Editing a helical minibinder against a DapH/DapD/GlmU-related protein

The starting design was a helical minibinder of 91 residues, set against a DapH/DapD/GlmU-related protein, or possibly one domain of it. All structures and binding outcomes here were computed, and none was measured experimentally.

Target sequence: MLRKNPTGHMPVVSENAFVDPTAIICGKVVIEDNVFIGFNSVVFDTVIGKGCVIRHNCVIDGLDLPNDFHVPPMTNIGADFDLNSISKVPPKYSAFSESVVSANHTLVQGYRRIANEL

Starting binder sequence: GGEELLKKIKKKMDKFKKENEDYSFYFVSFLEYHINMLKKYNVDKKVVKLLIDAIKALIKEIKKIDPDNEEVVEFFEEIIEILEEYLKELN

The predicted pose of the binder on its target:
Amino acid sequence: MLRKNPTGHMPVVSENAFVDPTAIICGKVVIEDNVFIGFNSVVFDTVIGKGCVIRHNCVIDGLDLPNDFHVPPMTNIGADFDLNSISKVPPKYSAFSESVVSANHTLVQGYRRIANEL
Amino acid sequence: GGEELLKKIKKKMDKFKKENEDYSFYFVSFLEYHINMLKKYNVDKKVVKLLIDAIKALIKEIKKIDPDNEEVVEFFEEIIEILEEYLKELN
């Protein structure tokens, strides 16, 4: 769900990202290519770099994430969070996320085509 | 019919979640989203075929990324079998 913040800023989300329908994306947010955002996660006023994976039940508020960053489930990241406290994941996790995002994009395009026929 | 299809898929997803913590998140979230799209389109034959094709392509990518990942590949192959069986019943 995309929402404006009190100053009227609206999130910008790449068409090549997967954002779970239960996620809340609010305010001055940029979601770059190949980002995966899991269920029940909330993102406020931040840039989520290319290839990031946000697992379920996270809150990301006011701290930009570098490319290919993996946020474990139930993690709350505020402006003073130490990103180095999070363990790196094997490169294949980023590749899995990219494959899932690509498959999603293909399906969404297909649904649009089918909806026009119905 | 279509409710039975959705129940079979959900049962497989629940088992997969229980057995596969690290990877299952990506694949279960993906599948849950698109199962809801199946519901939205009343399990339409065209939507089922579209999902089968996308999952087949995803399996090919998974095998390239992690050739030894039999659990994820088997999960998606089982989902394809369920979807294809449903299509055969529709004629």

The binder presented its second and third helices to a helical stretch of the target and the neighbouring loops. From helix 2, Phe25 and Tyr26 lay against target Phe36 and Val53, Phe27 against target Phe96 and Val100, and Phe30 among target Val100, Ala103, Asn104 and Leu107. Further along, binder His34 hydrogen-bonded to target Asn104 and Tyr111. Helix 3 added mostly aliphatic contacts, and binder Asp66, in the following loop, formed a salt bridge with target Lys92.

Each variant was built on the best design so far, called the reference, and compared with it. Edits always name binder positions.

1. With Y33I and D66Y, predicted binding was weakened relative to the reference, the starting design. In helix 2, Ile33 kept target Phe18 but exchanged target Pro21 for Phe36. Tyr66 hydrogen-bonded to the backbone of target Lys92 but could not reproduce the aspartate's salt bridge, and binder Tyr23 also lost that lysine. Weaker anchoring there may have contributed.

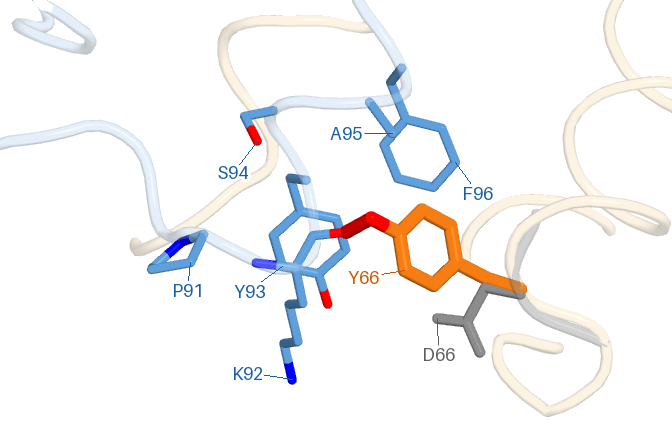
D66Y is overlaid near target Lys92, Ala95 and Phe96, with the old side chain gray, the new one orange and target residues blue. Only one of the repeated predictions is pictured each time, with dashes for its possible hydrogen bonds; the description keeps to bonds found in a majority of the models.

2. Carrying D22G, F27H and L51F, the binder was predicted to be severely impaired. The model could not place it reliably, so only the old contacts offered clues. Loop residue Asp22 had grazed the target, Phe27 had packed against target Phe96 and Val100, and Leu51 against target Leu107. Polar histidine may have suited that greasy surface poorly, or Phe51 may have been too bulky.

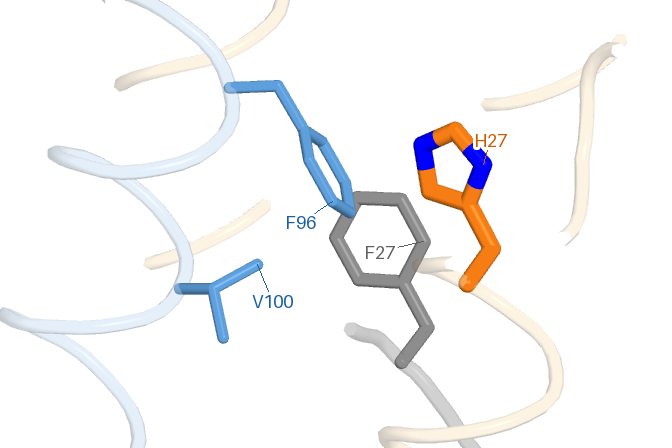
F27H is shown beside target Phe96 and Val100.

3. F25I, M37W and I65Y appeared in the model to impair binding greatly, leaving no dependable pose. Phe25 had spanned target Phe36, Val53 and Arg55, a reach that isoleucine would struggle to match. The other edits put large rings where Met37 had met target Tyr111 and Ile65 had met target Lys92, Ala95 and Phe96. Lost packing and crowding were both plausible.

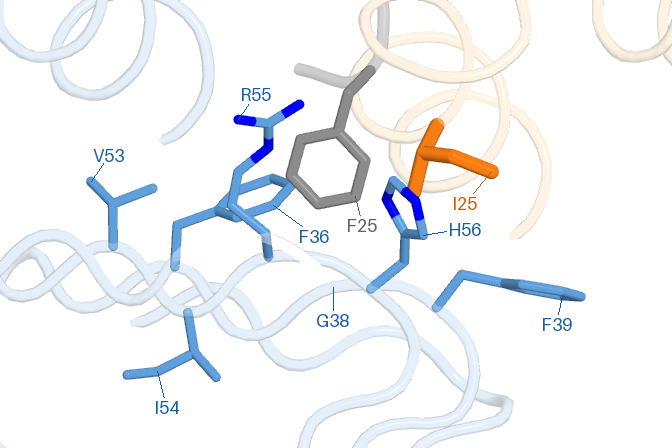
F25I is shown near target Phe36, Val53 and Arg55.

4. For S29M, H34Y and V47F, the prediction was much weaker binding, with the binder's placement uncertain. All three enlarged interface side chains: Ser29 beside target Phe18, His34 against target Asn104, Leu107 and Tyr111, and Val47 against target Tyr111 and Ile114. There may have been too little room, and tyrosine was unlikely to preserve the histidine's hydrogen-bond geometry.

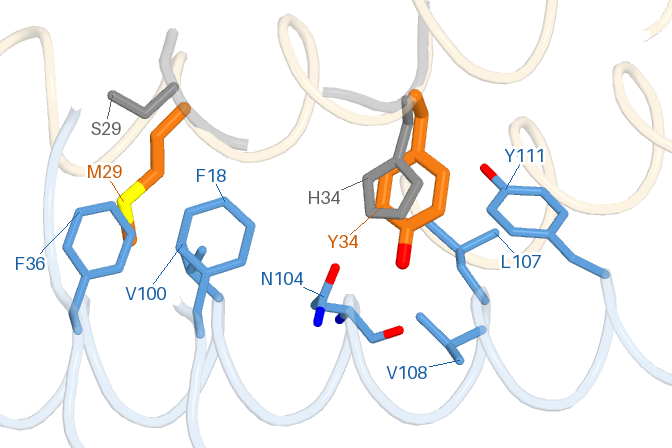
H34Y and S29M are overlaid on the earlier pose near target Phe18, Asn104, Leu107 and Tyr111.

5. Bearing F25N, F30A and E61D, the binder was expected to bind far less well. Asn25 made no lasting contact, while Ala30 only brushed target Asn104 where the ring had engaged four residues. In helix 3, Asp61 gained a hydrogen bond to target Ser99, apparently small compensation for removing two aromatic faces.

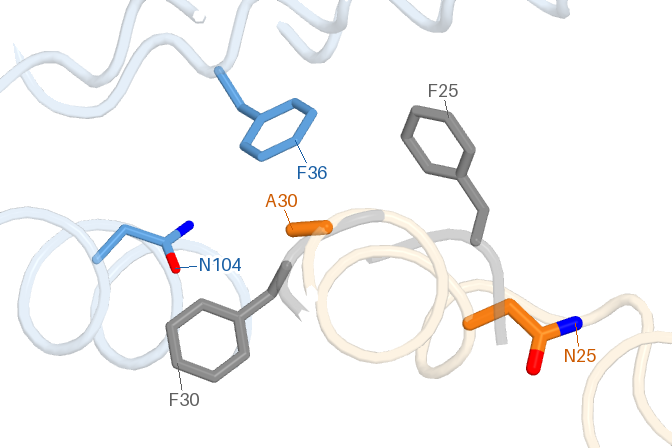
F25N and F30A are shown in an overlay with target Phe36 and Asn104.

6. F25R with K46D appeared to impair computed binding. Arg25 hydrogen-bonded to target His56, but abandoned target Phe36 and Val53 and brought its positive charge close to target Arg55. In helix 3, Asp46 still touched target Ile114 but lost the lysine's salt bridge to target Glu117. Both charge changes looked unfavorable.

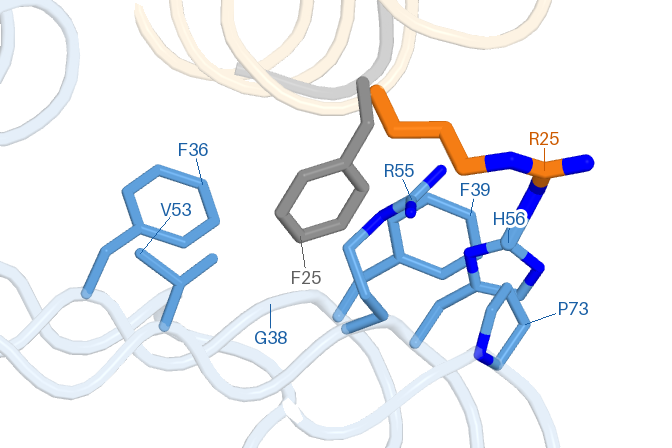
F25R is shown among target Phe36, Val53, Arg55 and His56.

7. With H34Q, M37E and E70K, predicted binding improved, and this variant became the reference. Gln34 kept the hydrogen bonds to target Asn104 and Tyr111, using a flexible amide in place of the ring. Glu37 lay against target Tyr111 as methionine had, and Lys70 in helix 4 stayed off the interface. Binder Tyr33 gained target Asn104 and Val108, although Tyr23 lost target Lys92. Helix 2 may have settled more closely, but no single edit could be credited.

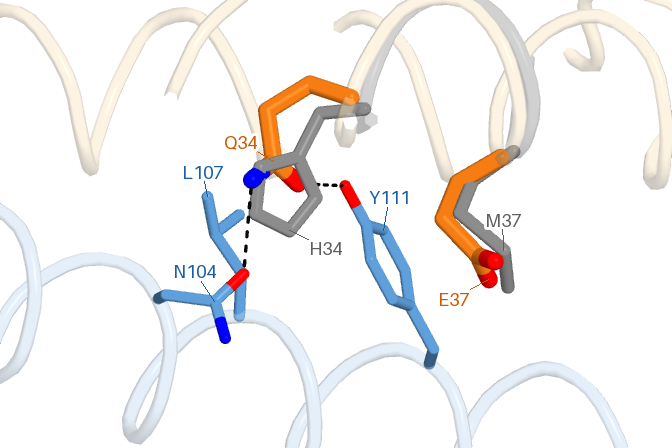
H34Q and M37E are shown with target Asn104, Leu107 and Tyr111.

8. Carrying E21F, F27N and I65A, the binder was impaired in predicted binding relative to the new reference. Phe21, in a loop, found no stable partner. Asn27 let go of target Phe96 and Val100, and Ala65 retained only a glancing contact with target Ala95. Two hydrophobic neighbours of target Phe96 were thus removed together, probably outweighing the contacts that binder Tyr26 picked up.

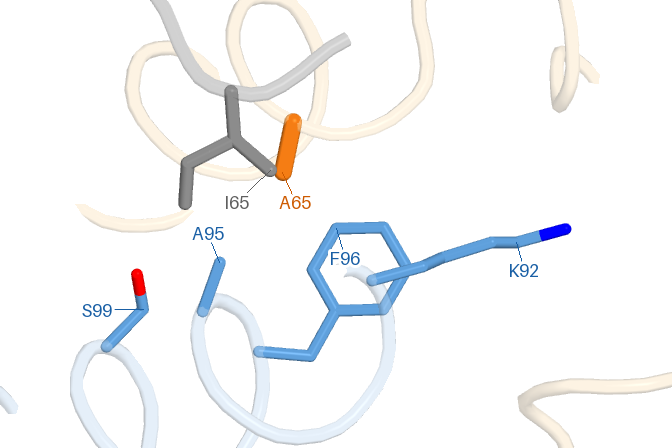
I65A is shown near target Lys92, Ala95, Phe96 and Ser99.

9. Y33D and L50M appeared to weaken binding in the model. Asp33 still reached target Phe18 and Pro21, but lost target Asn104 and Val108 and sat near the like charge of target Asp20. In helix 3, Met50 kept most of the leucine's partners but missed target Leu107. Repulsion and thinner packing could each have mattered.

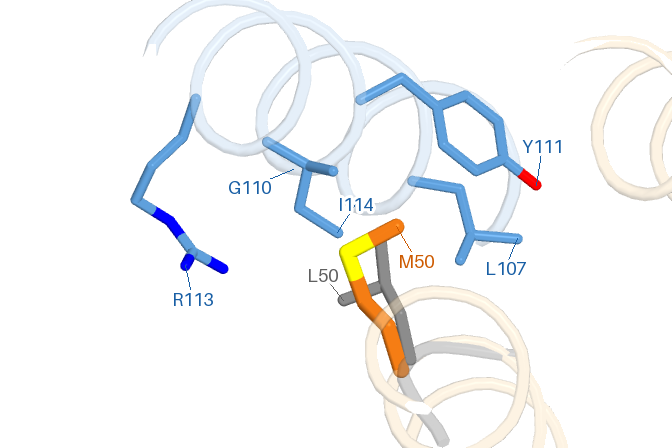
L50M is shown with target Leu107, Gly110, Tyr111 and Ile114.

10. For F27P with Q34E, computed binding was greatly weakened. Pro27 left target Phe96 and Val100, and, lacking a backbone amide hydrogen, may have distorted helix 2. Glu34 rested against target Tyr111 but lost both of the glutamine's hydrogen bonds. The carboxylate was similar in size, but could not donate a hydrogen bond as the amide could.

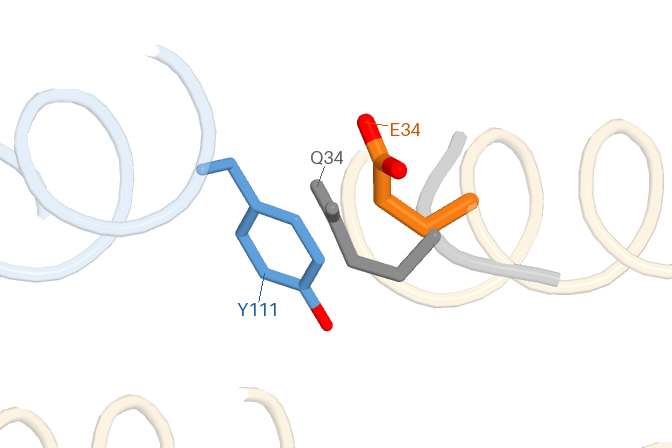
Q34E is shown in an overlay beside target Tyr111.

11. Carrying Y26I, A54G and E74K, the binder was essentially unchanged in predicted binding, and the reference stood. Ile26 kept target Phe96 and traded target Val53, Tyr93 and Ser97 for Phe36 and Val100, suggesting that another hydrophobe could serve here. Gly54 loosened the contact with target Leu107, and Lys74 in helix 4 remained away from the target.

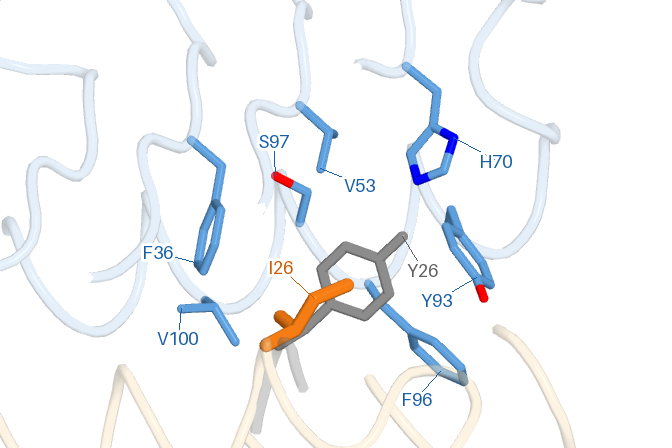
Y26I is shown among target Phe36, Val53, Tyr93, Phe96 and Val100.

12. E21Q, Y23I and F30I appeared to damage modelled binding severely, and no trustworthy pose emerged. Glu21 had been peripheral, but Tyr23 had lain against target Tyr93 and Phe96, and Phe30 had covered the patch from target Val100 to Leu107. Isoleucine preserved hydrophobicity at both sites, so the loss of broad, flat rings was a likelier explanation.

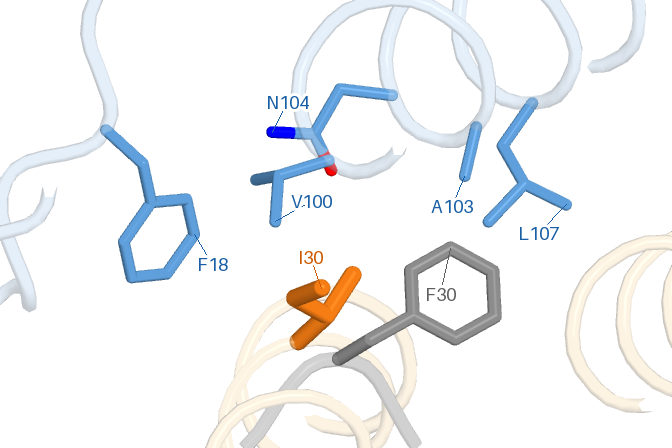
F30I is shown near target Val100, Ala103, Asn104 and Leu107.

13. With D22E and L58D, predicted binding improved, and both edits passed into the new reference. Loop residue Glu22 made a backbone hydrogen bond with target Tyr93, which binder Phe25 and Tyr26 also newly engaged. In helix 3, Asp58 gave up the leucine's packing on target Ser99 and Val100, and binder Lys46 lost its salt bridge. Closer seating around target Tyr93 may have outweighed these losses, though the contacts showed no benefit from Asp58 itself.

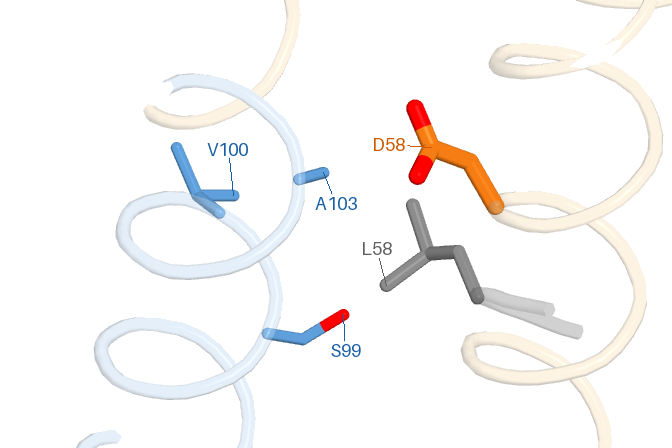
L58D is shown beside target Ser99, Val100 and Ala103.

14. Bearing Y33M, N36S and K46E, the binder was predicted to be badly impaired and could not be positioned with confidence. Tyr33 had bridged target Phe18 and Pro21 in the loop to Asn104 and Val108 in the helix, while binder Asn36 had also touched that proline. Slimmer side chains may have undone this bridge. Glu46, beside target Ile114, might also have been repelled by target Glu117.

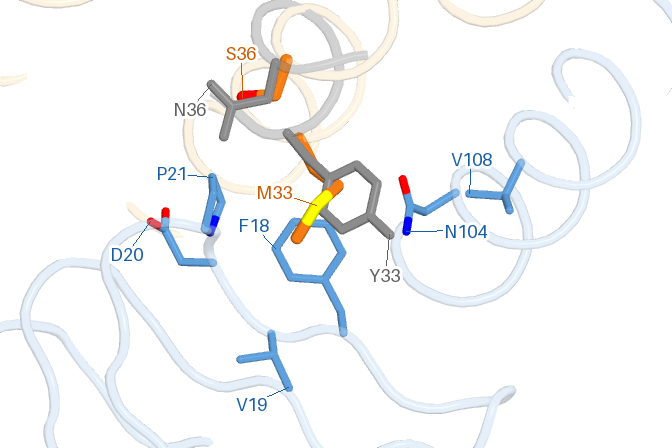
Y33M and N36S are overlaid on the earlier pose near target Phe18, Pro21, Asn104 and Val108.

15. Y26F, Y41L and A57S appeared to have little effect on computed binding, and were not kept. Phe26 lost the hydrogen bonds to target Ser97 and the Tyr93 backbone but remained well packed, suggesting that the hydroxyl was dispensable. At the far end of helix 2, Leu41 met target Tyr111 and Ala115 as tyrosine had. Ser57 made no persistent contact.

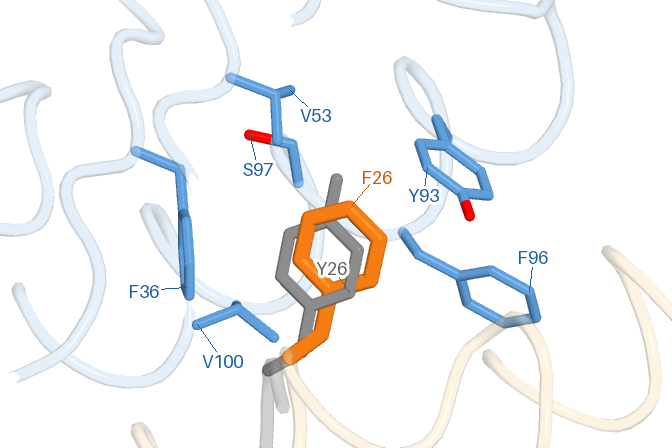
Y26F is shown among target Phe36, Val53, Tyr93, Phe96 and Ser97.

16. For F30Y with L50M, predicted binding fell sharply, with no reliable pose. Tyr30 added a hydroxyl where phenylalanine had fitted against target Val100, Ala103, Asn104 and Leu107, perhaps without room or a hydrogen-bond partner. L50M had featured in the milder loss of variant 9, which pointed toward Tyr30, although the backgrounds differed.

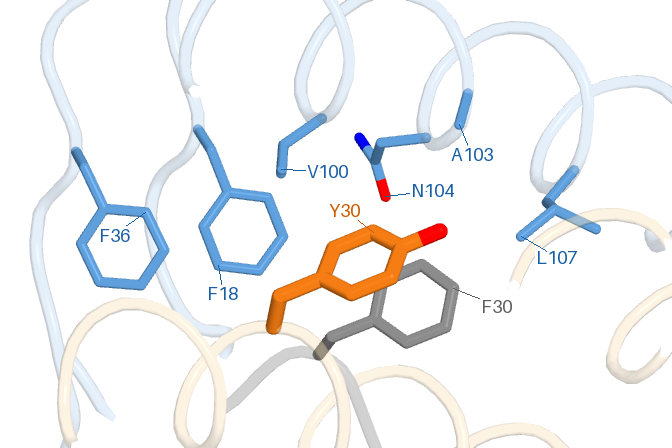
F30Y is shown with target Val100, Ala103, Asn104 and Leu107.

17. Carrying S29R and F30S, the binder was expected to bind far more weakly, and its position was unresolved. Ser29 had nestled against target Phe18 and Phe36 while hydrogen-bonding to target Asp20. Arginine complemented that charge but was probably too large, and Ser30 could not cover the hydrophobic patch that phenylalanine had occupied.

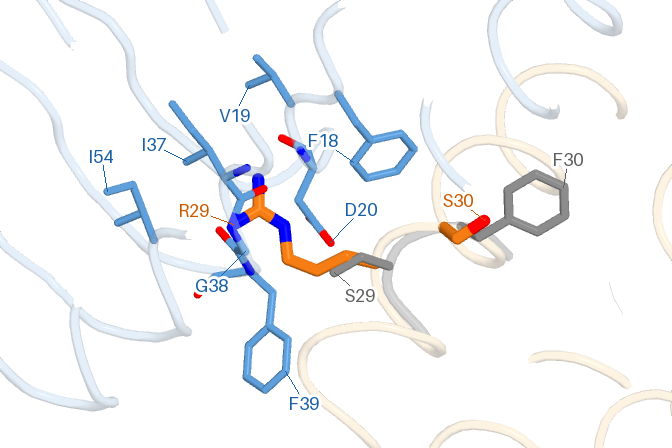
S29R and F30S are overlaid on the earlier pose near target Phe18, Val19 and Asp20.

The best design was variant 13, which carried D22E, H34Q, M37E, L58D and E70K. It was predicted to bind far better than the starting design, with a confidently modelled interface.

Final binder sequence: GGEELLKKIKKKMDKFKKENEEYSFYFVSFLEYQINELKKYNVDKKVVKLLIDAIKADIKEIKKIDPDNKEVVEFFEEIIEILEEYLKELN

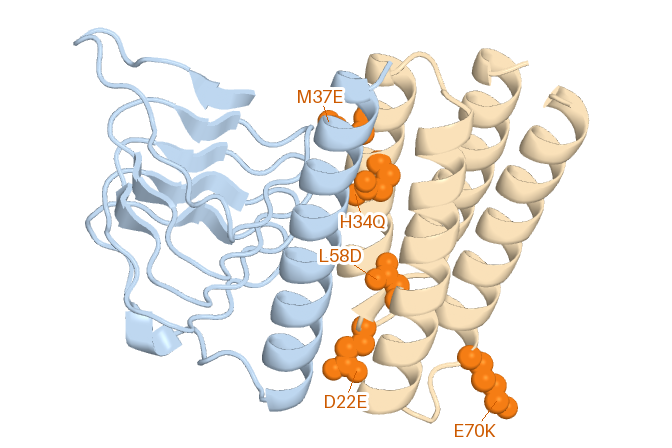
The final complex is shown with the target pale blue, the binder pale orange and side chains that differ from the start as orange spheres.

Because edits always came in groups, the preferences at individual positions remain inferences. The predictions favored an aromatic face on binder helix 2: Phe25 against target Phe36, Val53 and Arg55, Phe27 against target Phe96 and Val100, Phe30 between target Val100 and Leu107, and Tyr33 bridging target loop and helix. Every variant that replaced one of these fared worse. Binder positions 26 and 41 tolerated other hydrophobes.

Around that face, the predictions favored a small residue at binder position 29, glutamine at 34 to hydrogen-bond with target Asn104 and Tyr111, and close seating of Glu22 and Tyr23 at target Tyr93. Aliphatic Val47, Leu50 and Ile65 completed the packing, with binder Asp66 paired to target Lys92. The changes to avoid were shrinking the key rings or making them polar, adding bulk at snug sites, putting proline in helix 2, and placing like charges beside target Asp20, Arg55 or Glu117.